Substitutions in a minibinder against acyl-CoA thioesterase I

The surface covered by this 91-residue minibinder spans helices, strands and loops of acyl-CoA thioesterase I from Gammaproteobacteria. Tryptophans, prolines, leucines and a phenylalanine make much of it hydrophobic, with polar and charged side chains among them. All structures and changes in binding described here were computed, not measured at the bench.

Target sequence: MRIAAADTLLILGDSLSAGYQLPIQQAWATQLSERWKNTPGAPQIINASISGDTAAQGLDRLPELLKNHQPHWVLIEMGANDGLRGFPPADIERDLSQIITLVKQAKAQPLLMQIRITPNYGRRYTESFAAIYPKLAEQYQVPLLPFFYGKGGYKTRVDAA

Starting binder: MKKFEKYVKEGNFSPEVRKILEELAEVLVELDEEEEKDYKKMDKAIELLTKLFKLDNKAFALGLNAFYIVMSGPDEEDEAAFDKTLDRIME

Structure prediction before any mutation:
């Protein structure tokens, strides 16, 4: 039974979702959003992304967003700024875990976007950061939008966040 | 895309949802082969995703991930992560 089945996809994200800086990874969201906005009867996309936000800042905003929009799906694209600022991976993981938990408690479906960052703080930190996303996806049985490996573009995306 | 097509054929979906997923798979395979994505095919794919969004959470997640990978241009590591994500969705 779907209790909070508004025809809404909420995007909780940072600069990658608030605008675009890497055309490839933003193309799908832009195409979906533009076409849904212009299609009568289509689901609503509420893009609640704020450039520069950390996972903790997204978490702080999330309860009001869930209350006001009662979304069916929540796309979670957070953590890039935490990683670029060198926050402890365990703290980042805790904040993302709380975001997922709140989404599930609101009877919405979480969708997690994997993020990778440049190795500003060394390979061990970068690997610990990257490992958060598959770990949470498996733990909570949440679909993960995987991060693309490729020359240049993906590293540039993280650097620009 | 092969694993997405497999799950569309073998998944436990209603006849209505299966028909939509089959149409989506056909369109996405064609888009995946194009360097410049045809707008009419993209409109069709989004129309089909819209129907899934309203009908079936698992089917929507499956279709959205396939759309995401096609629009994003996968390499071999991306395809492996995509397949693992599909496995998780179908569990």
């Amino acid at each position: 039974m779907r209790i909070a089945a508004a025809d809404t996809l909420l995007i909780l994200g940072d600069s990658l979702s608030a605008g675009y800086q890497l055309p490839i990874q933003q193309a799908w969201a832009t195409q979906l959003s533009e076409r849904w906005k212009n299609t009568p009867g289509a689901p609503q996309i509420i893009n609640a992304s704020i450039s520069g936000d950390t996972a903790a800042q997204g978490l702080d905003r999330l309860p009001e967003l869930l209350k006001n929009h009662q979304p069916h799906w929540v796309l979670i694209e957070m953590g890039a700024n935490d990683g670029l600022r060198g926050f402890p991976p365990a703290d980042i993981e805790r904040d993302l875990s709380q975001i997922i938990t709140l989404v599930k408690q609101a009877k919405a479906q979480p969708l997690l976007m994997q993020i990778r960052i440049t190795p500003n703080y060394g390979r061990r930190y970068t690997e610990s950061f990257a490992a958060i996303y598959p770990k949470l996806a498996e733990q909570y049985q949440v679909p993960l939008l995987p991060f693309f490996y490729g020359k240049g573009g993906y590293k540039t995306r993280v650097d620009a966040a | 895309m092969k694993k997405f097509e497999k799950y569309v054929k073998e998944g436990n979906f209603s006849p209505e949802v299966r028909k939509i997923l089959e149409e989506l798979a056909e369109v996405l395979v064609e888009l995946d082969e194009e360097e410049e994505k045809d707008y009419k095919k993209m409109d069709k794919a989004i129309e089909l995703l819209t129907k899934l969004f309203k009908l079936d959470n698992k089917a929507f997640a499956l279709g959205l991930n396939a759309f995401y990978i096609v629009m994003s241009g996968p390499d071999e590591e991306d395809e492996a992560a995509f397949d693992k994500t599909l496995d998780r969705i179908m569990e």

The binder met the target with its third, fourth and fifth helices. Each mutant was made from, and compared with, the best design so far, called the incumbent.

The first mutant, F53R with E91V, ranked far lower. In helix 3, the binder's Phe53 had nestled among the target's Asp7, Trp36, Pro43, His72 and Trp73, whereas its terminal Glu91 had only grazed target Gln141. No reliable complex was predicted for the mutant. A charge in that ring-lined site was the likelier cause, although the substitutions were not separated.

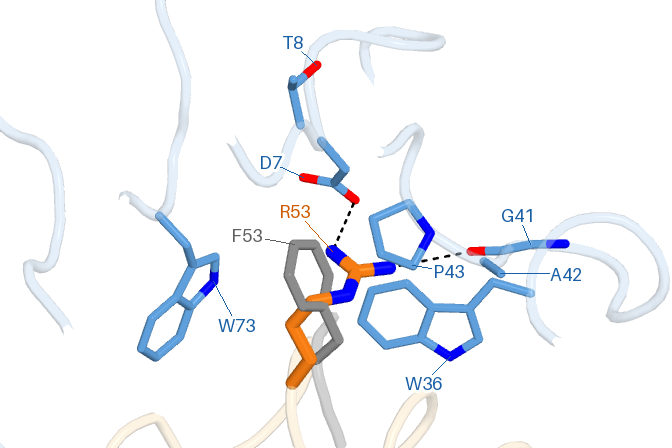
F53R beside target Asp7, Trp36, Pro43 and Trp73, with the old side chain gray, the new one orange and target residues blue. In every panel, a dashed line is a polar contact in that particular model; a bond that most other predictions lack is treated as absent in the text.

K54L was predicted to be tolerated. The binder's Lys54 had hydrogen-bonded to the backbone of target Gly41, while leucine merely brushed Gly41 and Asp7. That bond appeared dispensable, but with nothing gained, the incumbent stayed.

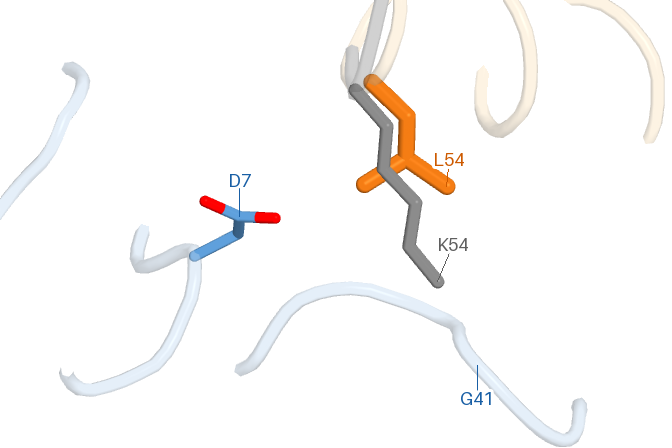
K54L near target Asp7 and Gly41.

Y39W left the ranking about the same and was not kept. The binder's Tyr39 had scarcely reached target Arg35, and tryptophan made no steady contact, so neither ring seemed to contribute much.

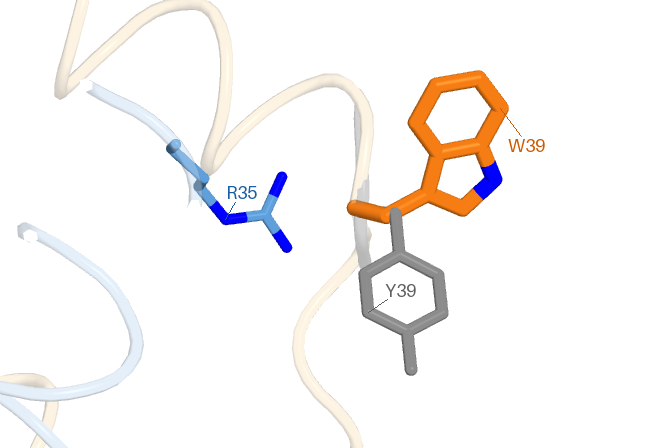
Y39W beside target Arg35.

Together, T50N and F60M were predicted to impair binding. The binder's Thr50 had hydrogen-bonded to target Trp36, and its Phe60 had rested against target Trp73. Disturbing either could have been costly, but the mutant's placement was too uncertain to say which.

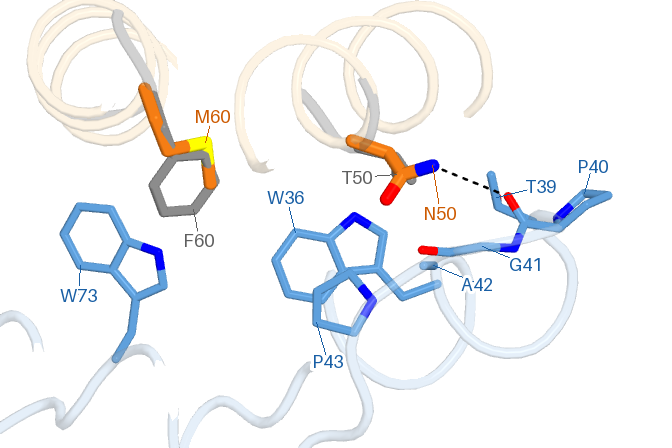
T50N and F60M with target Trp36, Ala42, Pro43 and Trp73.

The N57Y mutant was predicted to bind more weakly. Asn57, in binder helix 4, had hydrogen-bonded to the target's His72 and touched its Gln109. A bulky ring may not fit where the small amide did, though no dependable structure confirmed this.

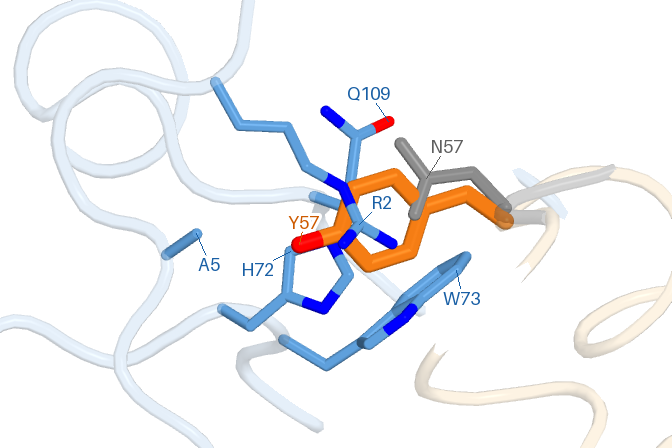
N57Y laid onto the earlier design's pose, near target His72, Trp73 and Gln109.

D43S was predicted to be severely damaging, and left the binder without a well-defined position. Its Asp43 had formed a salt bridge with target Arg35. Serine is shorter and uncharged, so the result suggested that this charge pair mattered.

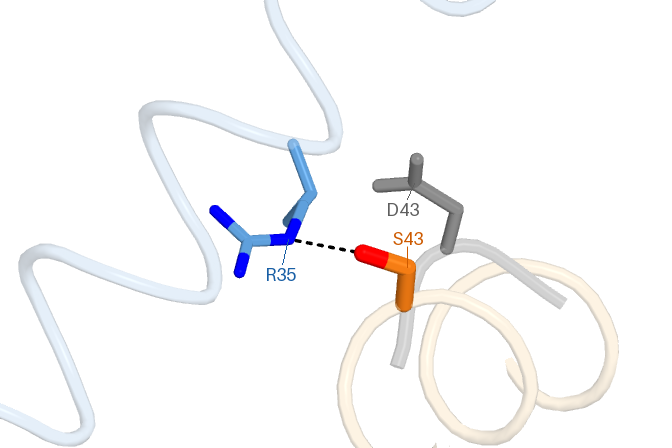
D43S beside target Arg35.

Combining D43R with I46V gave a mutant that ranked lower and could not be placed reliably. The binder's Ile46 had lain against the target's Gln31, Leu32 and Arg35, and valine shortened it, while the new Arg43 would be expected to repel target Arg35. The contacts did not explain why this pair cost less than D43S.

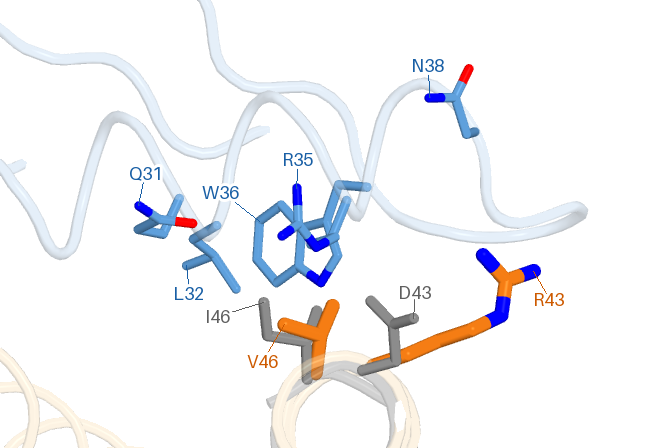
I46V and D43R with target Gln31, Leu32, Arg35 and Trp36.

F53P with S72N ranked far lower, again with no convincing complex. Proline removed the ring of the binder's Phe53 and may have distorted helix 3, since it cannot donate a backbone hydrogen bond. The binder's Ser72 had touched target Phe148, so its replacement could also have contributed.

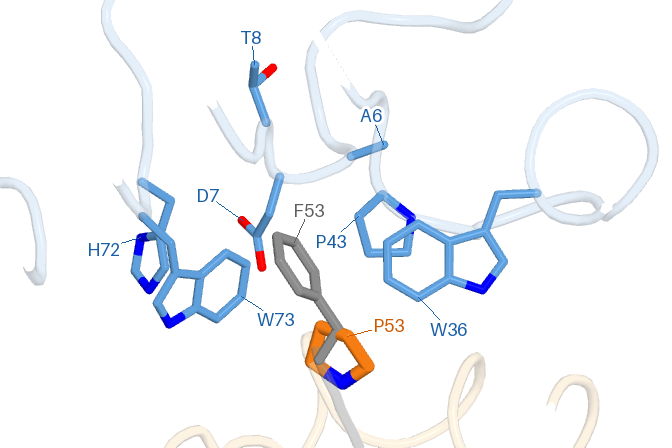
F53P among target Asp7, Trp36, Pro43, His72 and Trp73.

A mutant carrying F53M and D78W was predicted to bind far more weakly. Methionine kept binder position 53 hydrophobic but gave up the flat ring, while tryptophan added bulk in helix 5, where Asp78 had met target Phe148. The resulting arrangement was uncertain, and neither substitution could be blamed alone.

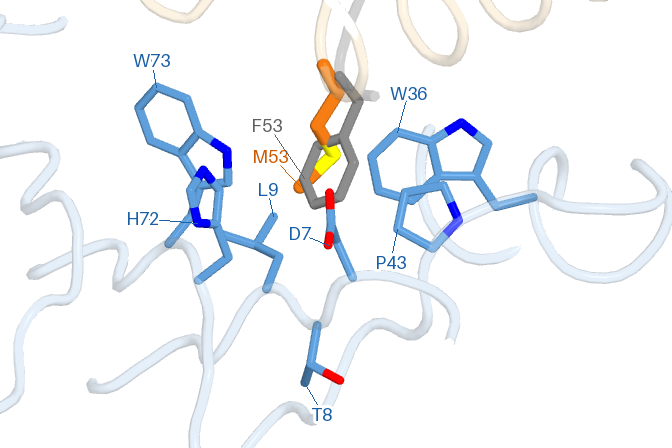
F53M among target Asp7, Trp36, Pro43, His72 and Trp73.

N57W and F67A together were predicted to impair binding greatly. One put a large ring in place of the amide bonded to target His72, and the other removed a ring lying against target Trp28. Crowding and lost packing were both plausible, but there was no trustworthy complex to inspect.

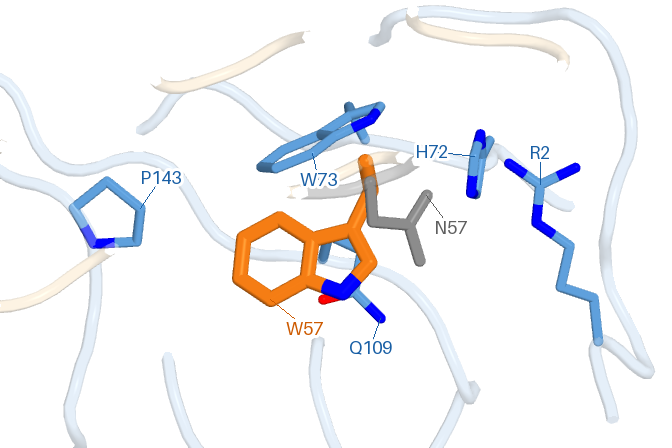
N57W laid onto the earlier design's pose, near target His72, Trp73, Gln109 and Pro143.

The I46A mutant was predicted to bind far more tightly, and it replaced the starting design as the incumbent. The binder's Ala46 gave up the target's Gln31 and Leu32, stayed against Arg35, and gained a hydrogen bond from its own backbone to target Trp36. In binder helix 4, Ala61 moved from target Trp73 to Pro143, while Phe67 and Met71 reached target Leu32 and Gln31, respectively. Some packing was lost, including that of binder Phe53 on target Trp36. The smaller side chain probably let both helices settle into a better overall fit.

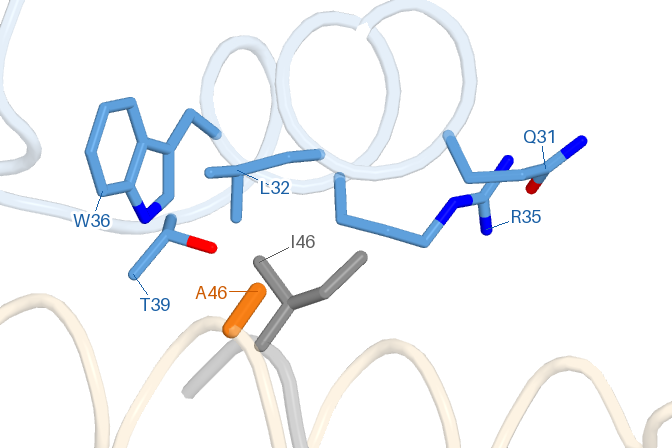
I46A with target Gln31, Leu32, Arg35 and Trp36.

Y39E with T85S was predicted to be advantageous, and both were carried forward. The binder's Glu39 formed a salt bridge with target Arg35, which tyrosine had hardly touched. At binder position 85, threonine's hydrogen bond to the backbone of target Leu144 gave way to serine's contact with target Pro146. Nearby, the binder's Asp78 and Phe82 gained contacts with target Tyr149 and Phe148, respectively. The new charge pair, a shift of helix 5, or both could account for the gain.

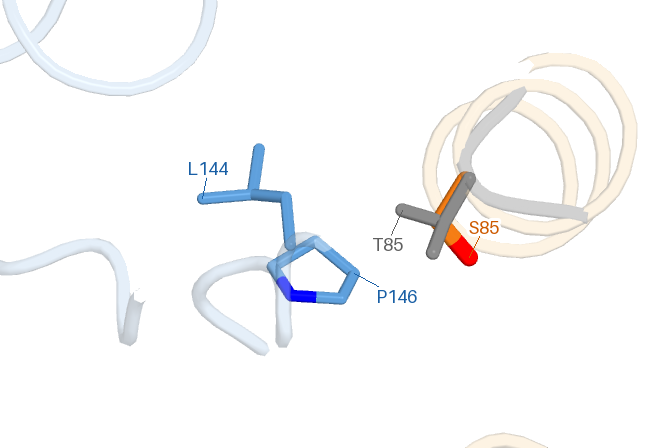
T85S beside target Leu144 and Pro146.

The pair T50S and F82Y was predicted to be neutral and was not retained. The binder's Ser50 still touched target Trp36 but lacked threonine's hydrogen bond, and its Tyr82 lay against target Phe148 as phenylalanine had. These conservative substitutions apparently preserved enough of the fit.

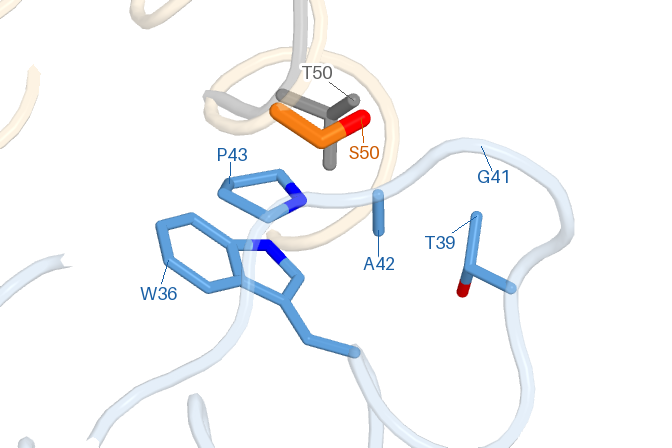
T50S near target Trp36, Ala42 and Pro43.

N57P ranked lower than the incumbent. The binder lost its hydrogen bond to target His72, and proline only skimmed the target's Trp73 and Gln109, against which asparagine had packed. Since tyrosine had also ranked lower here, loss of the amide offered a more general explanation than bulk alone.

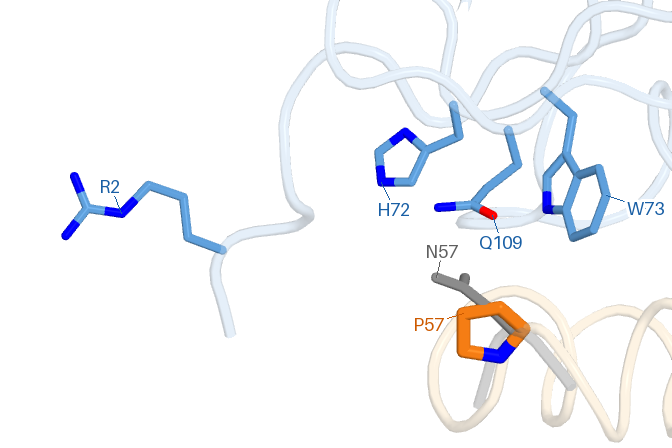
N57P near target His72, Trp73 and Gln109.

F53M, this time alone, was predicted to be damaging. Methionine kept contact with the target's Asp7, Pro43 and Trp73 but not with Thr8 or His72, and a salt bridge between binder Lys54 and target Asp7 disappeared. The site seemed to need the breadth of a ring as well as hydrophobicity.

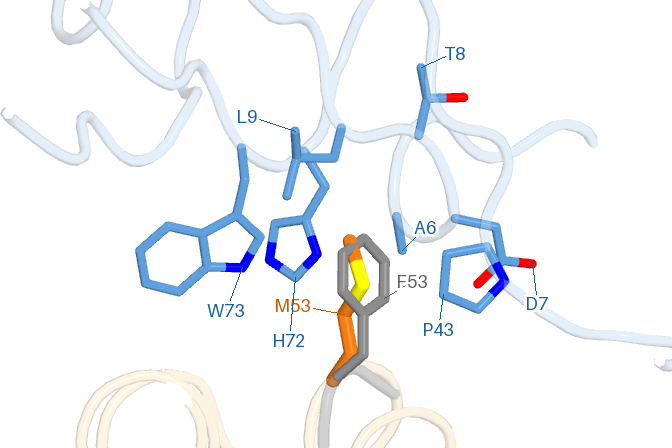
F53M among target Asp7, Thr8, Pro43, His72 and Trp73.

I69Y was predicted to improve binding, and the mutant became the incumbent. Like isoleucine, the binder's Tyr69 rested on target Phe148. Its neighbor Tyr68 gained a contact with target Met113, while binder Pro74 lost its contact with Phe148. Pairing two aromatic rings may have suited this target loop better, although the contacts alone did not establish that.

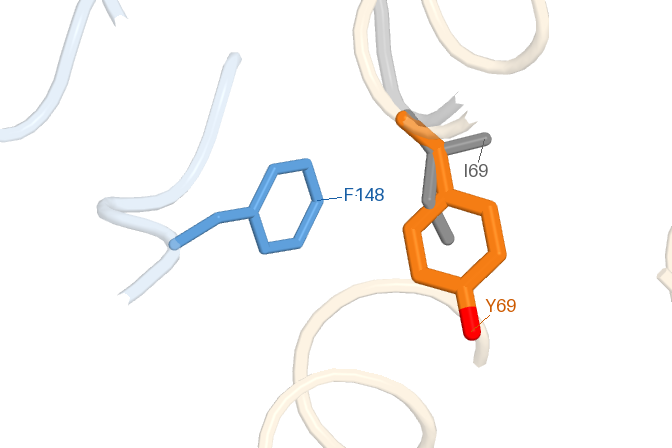
I69Y beside target Phe148.

The Y68L mutant was predicted to bind more weakly. Leucine still met the target's Trp28, Leu145 and Phe148, but lost tyrosine's packing against target Met113 and Pro146, along with its hydrogen bonds to Gln25 and the Pro146 backbone. Both the reach of the ring and its hydroxyl probably mattered.

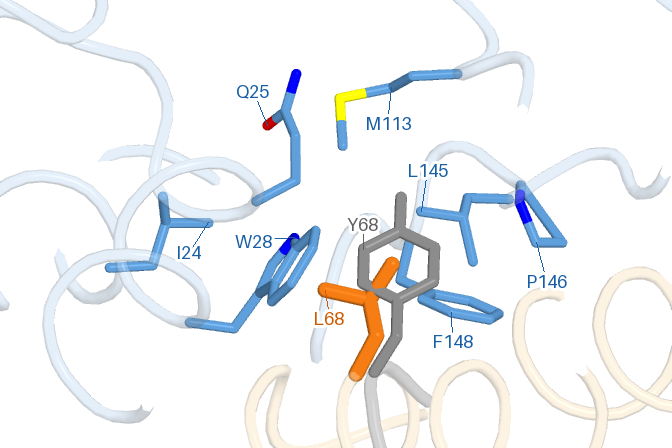
Y68L among target Gln25, Trp28, Met113, Leu145, Pro146 and Phe148.

The best design overall carried Y39E, I46A, I69Y and T85S. It ranked far higher than the starting binder, and its interface was predicted with confidence.

Final binder: MKKFEKYVKEGNFSPEVRKILEELAEVLVELDEEEEKDEKKMDKAAELLTKLFKLDNKAFALGLNAFYYVMSGPDEEDEAAFDKSLDRIME

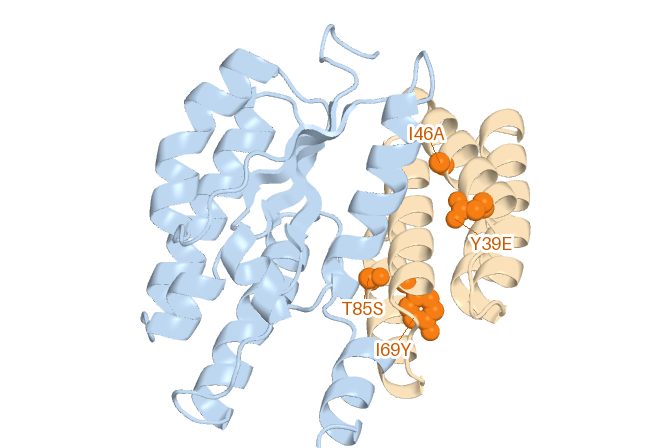
The whole final complex, with the target pale blue, the binder pale orange and side chains that differ from the start as orange spheres.

For this target, the predictions favored a binder whose helix 3 sets phenylalanine at position 53 against target Pro43, His72 and Trp73, keeps a small alanine at 46, and offers negative charge to target Arg35 from position 43 and perhaps 39. In helix 4, they favored asparagine at 57 to bond with target His72, tyrosine at 68 to span target Trp28 and the Pro146 loop, and tyrosine at 69 against target Phe148. Binder position 54 tolerated leucine, positions 50 and 82 accepted a conservative pair of substitutions, and serine at 85 was supported only alongside glutamate at 39. The predictions argued against losing the binder's rings at 53 and 68, replacing its amide at 57, removing its acid at 43, or filling position 46 with a side chain as bulky as isoleucine.